# Reshaping a nanobody against a Eubacteriales glutaredoxin

Our target is a glutaredoxin from Eubacteriales: MEIILFEYPGCPYCRQAERIIKQLKEEHPEYQNIEITVIDEVEHPEIADQYQYYYTPCFFKDRTKLYEADPSWSEGEVKEKLNRMFQELAK

Our starting binder is a nanobody of 125 residues: QVQLVESGGGLVQTGGSLRLSCAASGRTFNIQSMGWFRQAPGKEREFVSSILWASGITFYANSVKGRFTISRDNAKNTVYLQMNSLKAEDTAVYYCAASWGMLSKKHAKGPGPYWGQGTQVTVSS

Predicted starting complex, target first:
Amino acid sequence: MEIILFEYPGCPYCRQAERIIKQLKEEHPEYQNIEITVIDEVEHPEIADQYQYYYTPCFFKDRTKLYEADPSWSEGEVKEKLNRMFQELAK
Amino acid sequence: QVQLVESGGGLVQTGGSLRLSCAASGRTFNIQSMGWFRQAPGKEREFVSSILWASGITFYANSVKGRFTISRDNAKNTVYLQMNSLKAEDTAVYYCAASWGMLSKKHAKGPGPYWGQGTQVTVSS
């Protein structure tokens, strides 16, 4: 199973998500086997242009968007949404 | 919220130059990029250029590469567009944009950038 994460250098919401994902994997051993391929949208615009999204971090499974950042979300809301994503992926 | 104020538009001859400015005010702490889009009469708004705020990495539409230069002054929350070798096809309303993420061509139609009111640039023969 391959999960793609789009980001750009210095993206603060991407750093936030990375911290939270580390926490979630520490709290949930069943998440440890979920592999995430990180694609830098600045270095690989030809790959990023094949996907429909506007903001990072943005997660896809194949061509289906799982998560796209929203600046209105609190850190707690981000963690809740990322946890739901990992729960589905771990099934 | 964020307010964006453009300046520097006007009438210029083909081959001439203009410098646009856009100052951001309000809740600017989330701004990660600023940039410029333009819209000619009867056409869709199109991406011109953007700059990532912290790193200074710049992006340009192919139609303006080598002629336009984007820069920023982080202390003033201001972005600039130096437009050289202007052509009639550059005639448009130029809009400043600011975003909590990256700005690229997809954001001309997409959700979420803050937009200025626009400043007219007219290039005459």

The site is rich in tyrosines. The target's loops present Y8, Y51, Y53, Y54 and Y55, along with E41, V42 and P71, while its helices supply P12, Y13, A48 and D49. Numbering runs sequentially along each chain, without an antibody scheme.

At the start, the nanobody's CDR1 places Q32 against target P12, and CDR2 rests L52 on target Y8 and F59 on target V42. The remaining contacts come from CDR3. Every structure and outcome we discuss is computed, with no experiment to confirm it. Each round makes replacements in the best design so far, which we call the parent sequence.

## Round 1: M102R/S104T

Our summary for M102R/S104T is a predicted improvement. Both replacements sit in CDR3. The methionine at 102 lies against target Y8, E41 and V42, and arginine keeps that packing while adding a salt bridge to E41. Neither serine nor threonine at 104 holds a lasting contact. Nearby, binder K106 moves its hydrogen bonding from the backbone of target Y53 to that of A48 and Y51.

A long, positive side chain beside a glutamate is the likely explanation, although the pair does not isolate it. We carry both replacements forward.

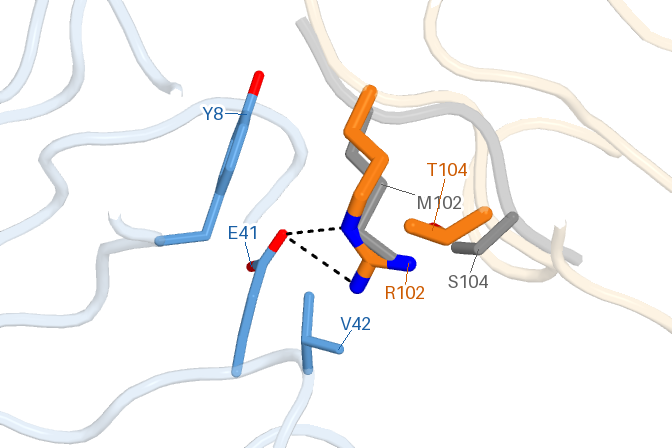
M102R/S104T beside target Y8, E41 and V42, with old side chains in gray, new ones in orange and target residues in blue. The close-ups each come from a single predicted structure, whose polar contacts are dashed; the text follows the consensus of the predictions, so the two can differ.

## Round 2: R102Y/H107K

With the parent sequence as the baseline, R102Y/H107K sharply lowers predicted affinity. Tyrosine covers the same patch as arginine but cannot form the salt bridge. Further along CDR3, H107 lies against target Y54 and Y55 and hydrogen-bonds to the Y54 backbone. Lysine gives up that bond, packs against target Y53 and Y54, and pairs with E41 itself.

Binder K105 also loses its salt bridge to target D49, and binder W100 leaves target Y13 and A69. Reaching E41 from another position apparently cannot compensate, so we keep the parent sequence.

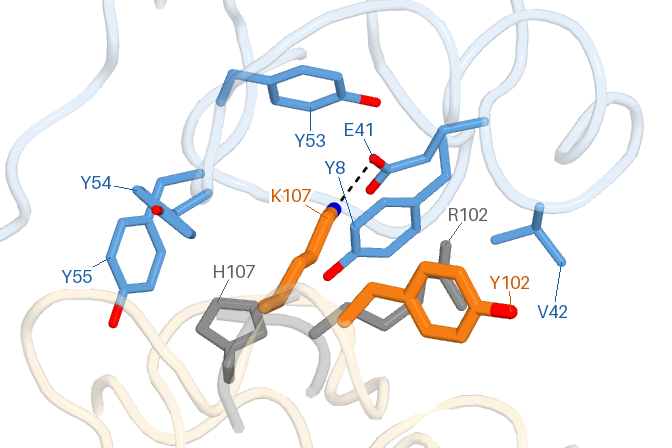
R102Y/H107K with target Y8, E41, V42, Y53, Y54 and Y55.

## Round 3: H107M/P111M

For H107M/P111M, we note that predicted binding goes down steeply. Both CDR3 methionines still touch target Y54, and M107 also keeps Y55. What disappears is hydrogen bonding, from binder H107 to the target Y54 backbone and from the backbone of binder P111 to target Y55. This suggests that greasy contact alone is insufficient here, and losing proline may also loosen the loop. Neither replacement stays.

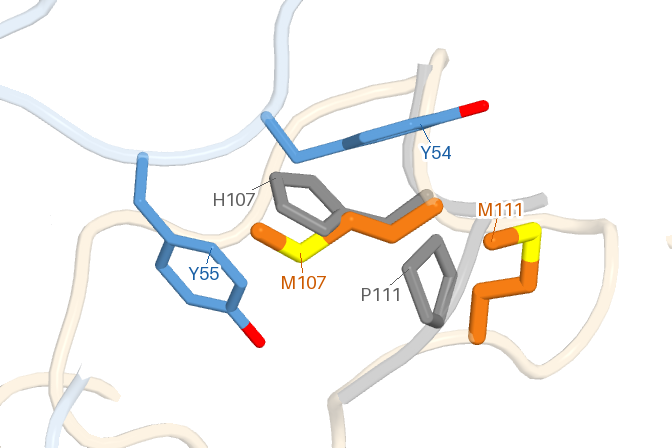
H107M/P111M next to target Y54 and Y55.

## Round 4: K105R/P113E

Following K105R/P113E, the complex is predicted to be much less stable. Arginine preserves the salt bridge from CDR3 to target D49, and glutamate gains a hydrogen bond to target Y55, which the proline only grazes. These contacts do not explain the loss. The parent sequence stands.

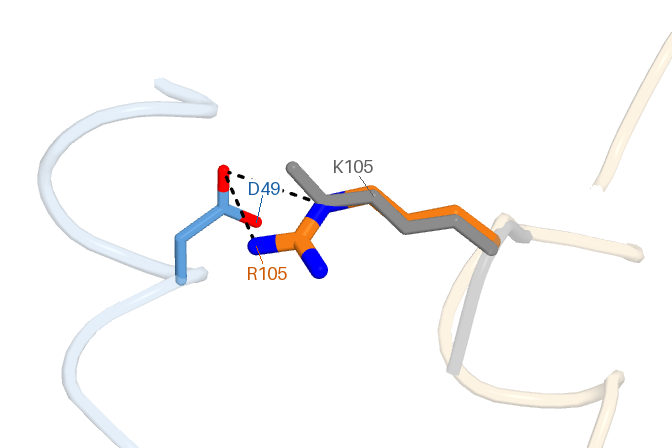
K105R beside target D49.

## Round 5: S99M/W100V

The modelled interaction between the target and the S99M/W100V variant benefits. In the parent's CDR3, W100 spreads over target Y13, Y55, A69, D70 and P71, while S99 hardly reaches Y55. Now the smaller valine holds Y13 and P71, and methionine takes up the packing on Y55.

Binder K106 gains contact with target Y53, although binder H107 loses its packing on target Y55 and binder P111 its hydrogen bond there. Two moderate hydrophobic side chains may fit this surface better than one bulky ring system. We cannot divide the credit, and both join the parent sequence.

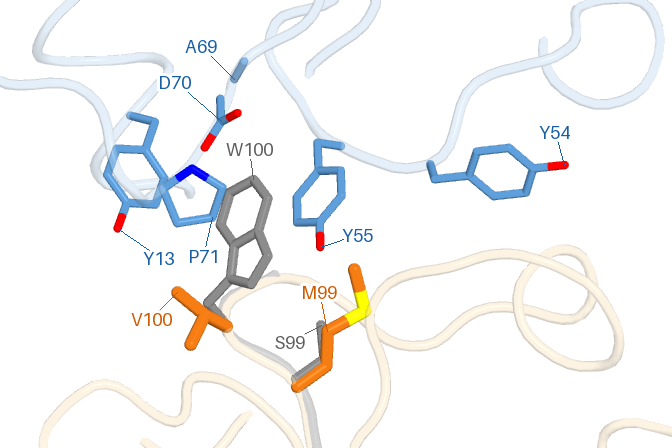
S99M/W100V among target Y13, Y54, Y55, A69, D70 and P71.

## Round 6: K106W/G112L

Relative to the parent sequence, K106W/G112L is expected to bind far worse. In CDR3, K106 hydrogen-bonds to the backbone of target A48 and Y51 and lies along Y53 and Y54. Tryptophan instead bonds to the backbone of target D49 and Y51 and leans on Y51, Q52 and Y54. Leucine at 112, like glycine, merely brushes target Y55.

CDR2 gains contacts with target V42 and P45, but binder R102 slips off target Y8 and V42, and the salt bridge to target D49 breaks. The added bulk may be shifting the whole interface. We discard the pair.

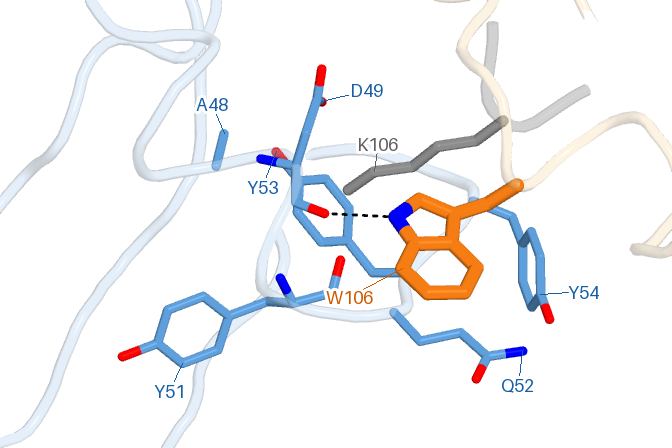
K106W with target A48, D49, Y51, Q52, Y53 and Y54.

## Round 7: L52F/H107S

In summary, L52F/H107S is a large predicted setback. In CDR2, phenylalanine settles against target Y8, which leucine only skims in this parent. Serine at 107, however, loses both the packing and the backbone hydrogen bond at target Y54, and binder R102 stops packing against target E41. The short serine plausibly costs more than the new ring returns, and we keep neither.

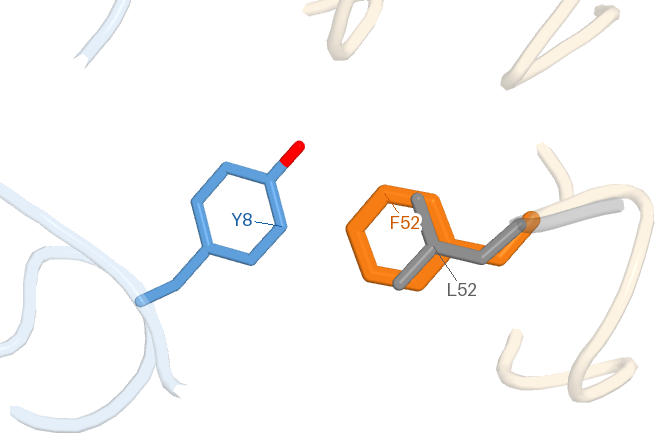
L52F beside target Y8.

## Round 8: R102F/P111I

Taking the parent sequence as the baseline, R102F/P111I greatly lowers computed affinity. Phenylalanine retains target Y8, E41 and V42 as neighbours, but the salt bridge is gone. Isoleucine touches target Y54, as proline does. Elsewhere, the backbone of binder G112 gains a hydrogen bond to target Y55, and binder K106 comes off Y54. The missing charge is again a suspect, as is the missing proline. The parent sequence is unchanged.

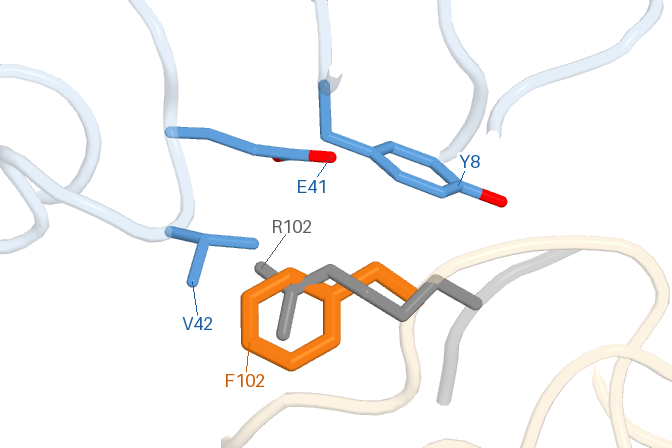
R102F with target Y8, E41 and V42.

## Round 9: Q32I/F59Y

With Q32I/F59Y, we note that predicted binding goes up. In CDR1, glutamine rests on target P12, whereas isoleucine reaches both P12 and Y13. In CDR2, tyrosine sits on target V42 just as phenylalanine does, while binder R102 loses its own contact with V42.

A branched hydrophobic residue should suit the neighbouring proline and tyrosine rings, though the replacement at 59 may contribute too. Both go forward.

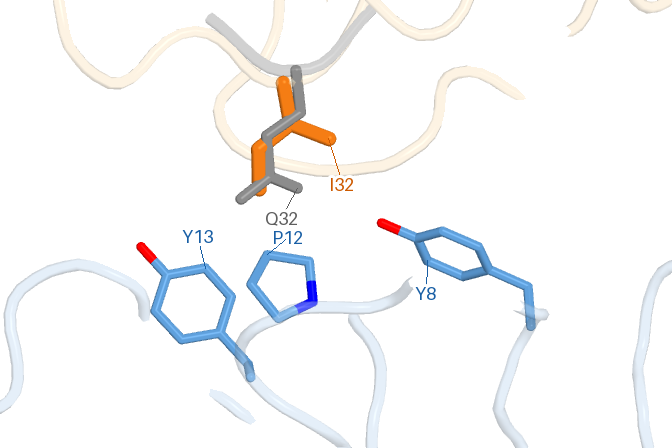
Q32I near target Y8, P12 and Y13.

## Round 10: M99S/R102F

Following M99S/R102F, the modelled complex is far less stable. The prediction gives no reliable arrangement, so we can reason only from the parent. There, M99 covers target Y55 and R102 pairs with target E41. Shortening one and neutralising the other probably weakens both patches. We leave this variant behind.

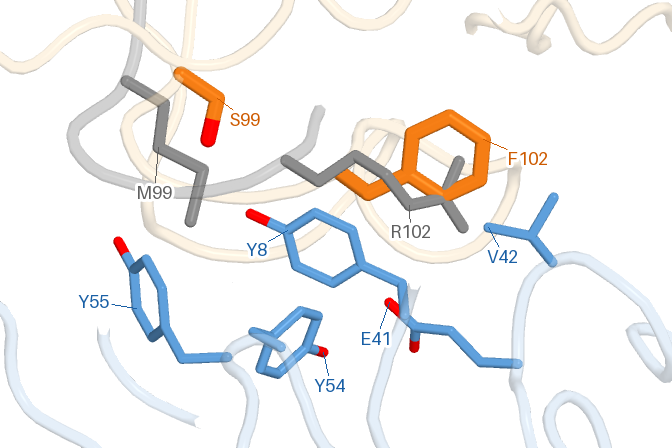
M99S/R102F with target Y8, E41, V42, Y54 and Y55.

## Round 11: T104Y/K106D

The predicted interaction between the target and the T104Y/K106D variant suffers badly. Its placement is too uncertain for us to read new contacts. In the parent, T104 only grazes target E41, while K106 bonds to the backbone of target A48 and Y51. Aspartate's side chain cannot donate such bonds and would bring negative charge near target D49. That is a plausible cause, though the larger residue at 104 could also interfere. Neither is retained.

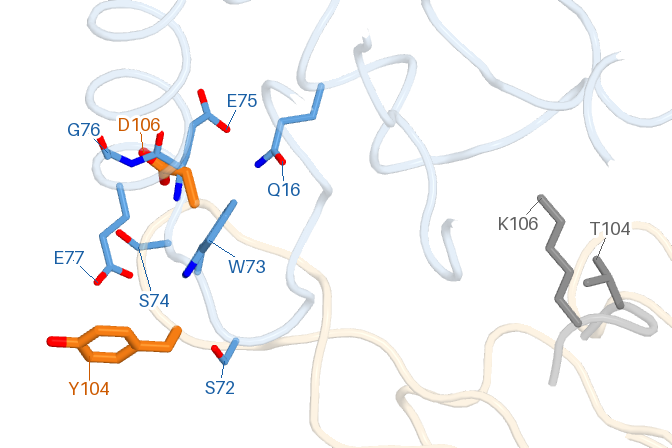
T104Y/K106D laid onto the parent's pose, with target Q16 and S72 through E77.

## Round 12: Y59F/R102V

Compared with the parent sequence, Y59F/R102V is expected to bind much worse. No dependable binding geometry emerges. Phenylalanine at 59 already contacts target V42 in earlier parents, so suspicion falls more on valine, which lacks arginine's reach toward target Y8 and its charge for E41. We stay with the parent.

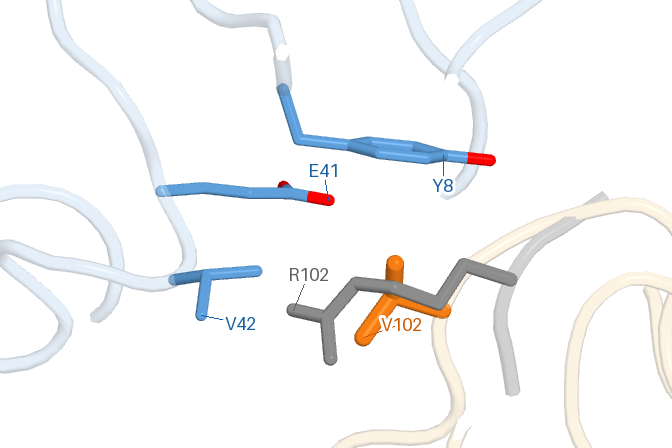
R102V with target Y8, E41 and V42.

## Round 13: R102Q/G112I

Our summary for R102Q/G112I is a major predicted setback. Glutamine still touches target Y8, but offers E41 a hydrogen bond in place of packing and a salt bridge. Isoleucine turns glycine's glancing contact with target Y55 into packing on Y54 and Y55, while binder P111 loses Y54. A neutral partner may be too little for the glutamate, or bulk at 112 may crowd the loop. We drop both.

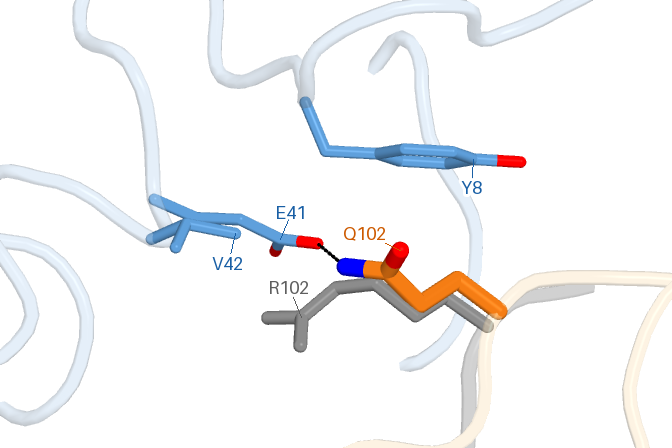
R102Q beside target Y8, E41 and V42.

## Round 14: R102V/P111Q

Against the parent baseline, R102V/P111Q strongly lowers predicted affinity. The variant cannot be placed with confidence, so its contacts are unknown. Valine removes the charge that faces target E41, and glutamine replaces the rigid ring that rests on target Y54. Either could matter, and neither goes forward.

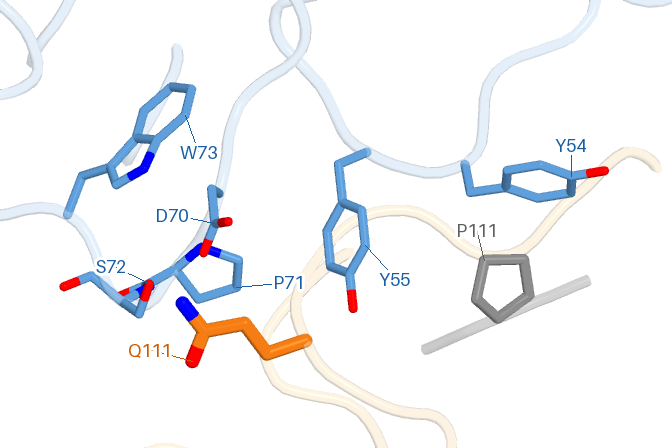
P111Q laid onto the parent's pose, with target Y54, Y55, D70, P71, S72 and W73.

## Round 15: V100W/R102F

For V100W/R102F, we note that computed binding falls a long way. Tryptophan keeps valine's contacts with target Y13 and P71 and adds Y55 and D70. Phenylalanine keeps target Y8 and E41 and adds V42. Yet the salt bridge vanishes, and binder I32 loses target Y13. Broader aromatic contact appears to be a poor trade for those interactions, and the parent sequence remains.

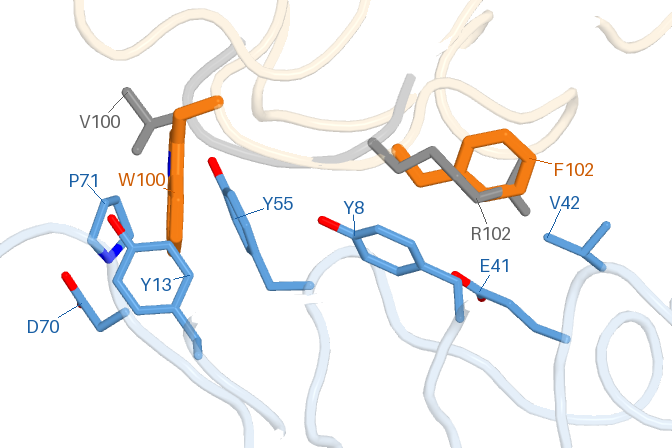
V100W/R102F among target Y8, Y13, E41, V42, Y55, D70 and P71.

## Round 16: L52K/G112S

Following L52K/G112S, the complex is predicted to be far less stable. We have no trustworthy geometry for this variant. In the parent, L52 rests on target Y8 and G112 skims target Y55. Lysine may put a charge into a hydrophobic contact, and serine may restrict a backbone that needs glycine's freedom. We adopt neither.

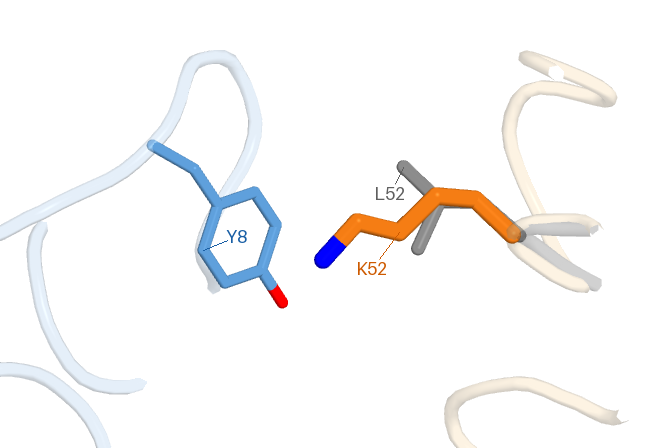
L52K laid onto the parent's pose, beside target Y8.

## The design with Q32I/F59Y/S99M/W100V/M102R/S104T

The best design overall comes from round 9 and includes the replacements from rounds 1 and 5. It is predicted to bind far better than the start, and its interface is modelled with confidence.

Here is its sequence: QVQLVESGGGLVQTGGSLRLSCAASGRTFNIISMGWFRQAPGKEREFVSSILWASGITYYANSVKGRFTISRDNAKNTVYLQMNSLKAEDTAVYYCAAMVGRLTKKHAKGPGPYWGQGTQVTVSS

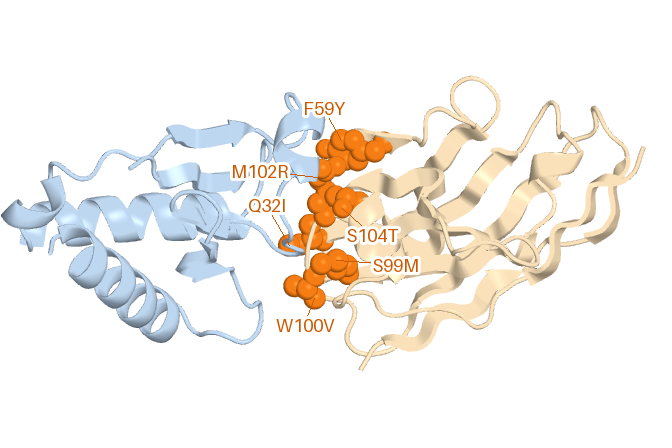
The whole final complex, with the target in pale blue, the binder in pale orange and side chains that differ from the start as orange spheres.

So what does this target want? The predictions favor positive partners for its acidic residues, with binder R102 facing target E41 and binder K105 facing target D49. They also favor side chains that hydrogen-bond to the target backbone while lying along its tyrosines: binder K106 bonds to target A48 and Y51, and binder H107 to target Y54.

Around those polar contacts, they favor mostly medium-sized hydrophobic residues. Binder I32 covers target P12 and Y13, and binder V100 meets target Y13 and P71. Binder L52, M99 and P111 rest on target Y8, Y55 and Y54 respectively, and an aromatic ring at binder position 59 sits on target V42.

The predictions disfavor giving up R102, whether for tyrosine, phenylalanine, valine or glutamine. Every variant that replaces binder L52, K106, H107, P111 or G112 also fares much worse. Because replacements always come in pairs, these are recurring patterns and do not prove any single effect. Together they advise against adding bulk or extra packing at the expense of the salt bridges and the hydrogen bonds to the target's backbone.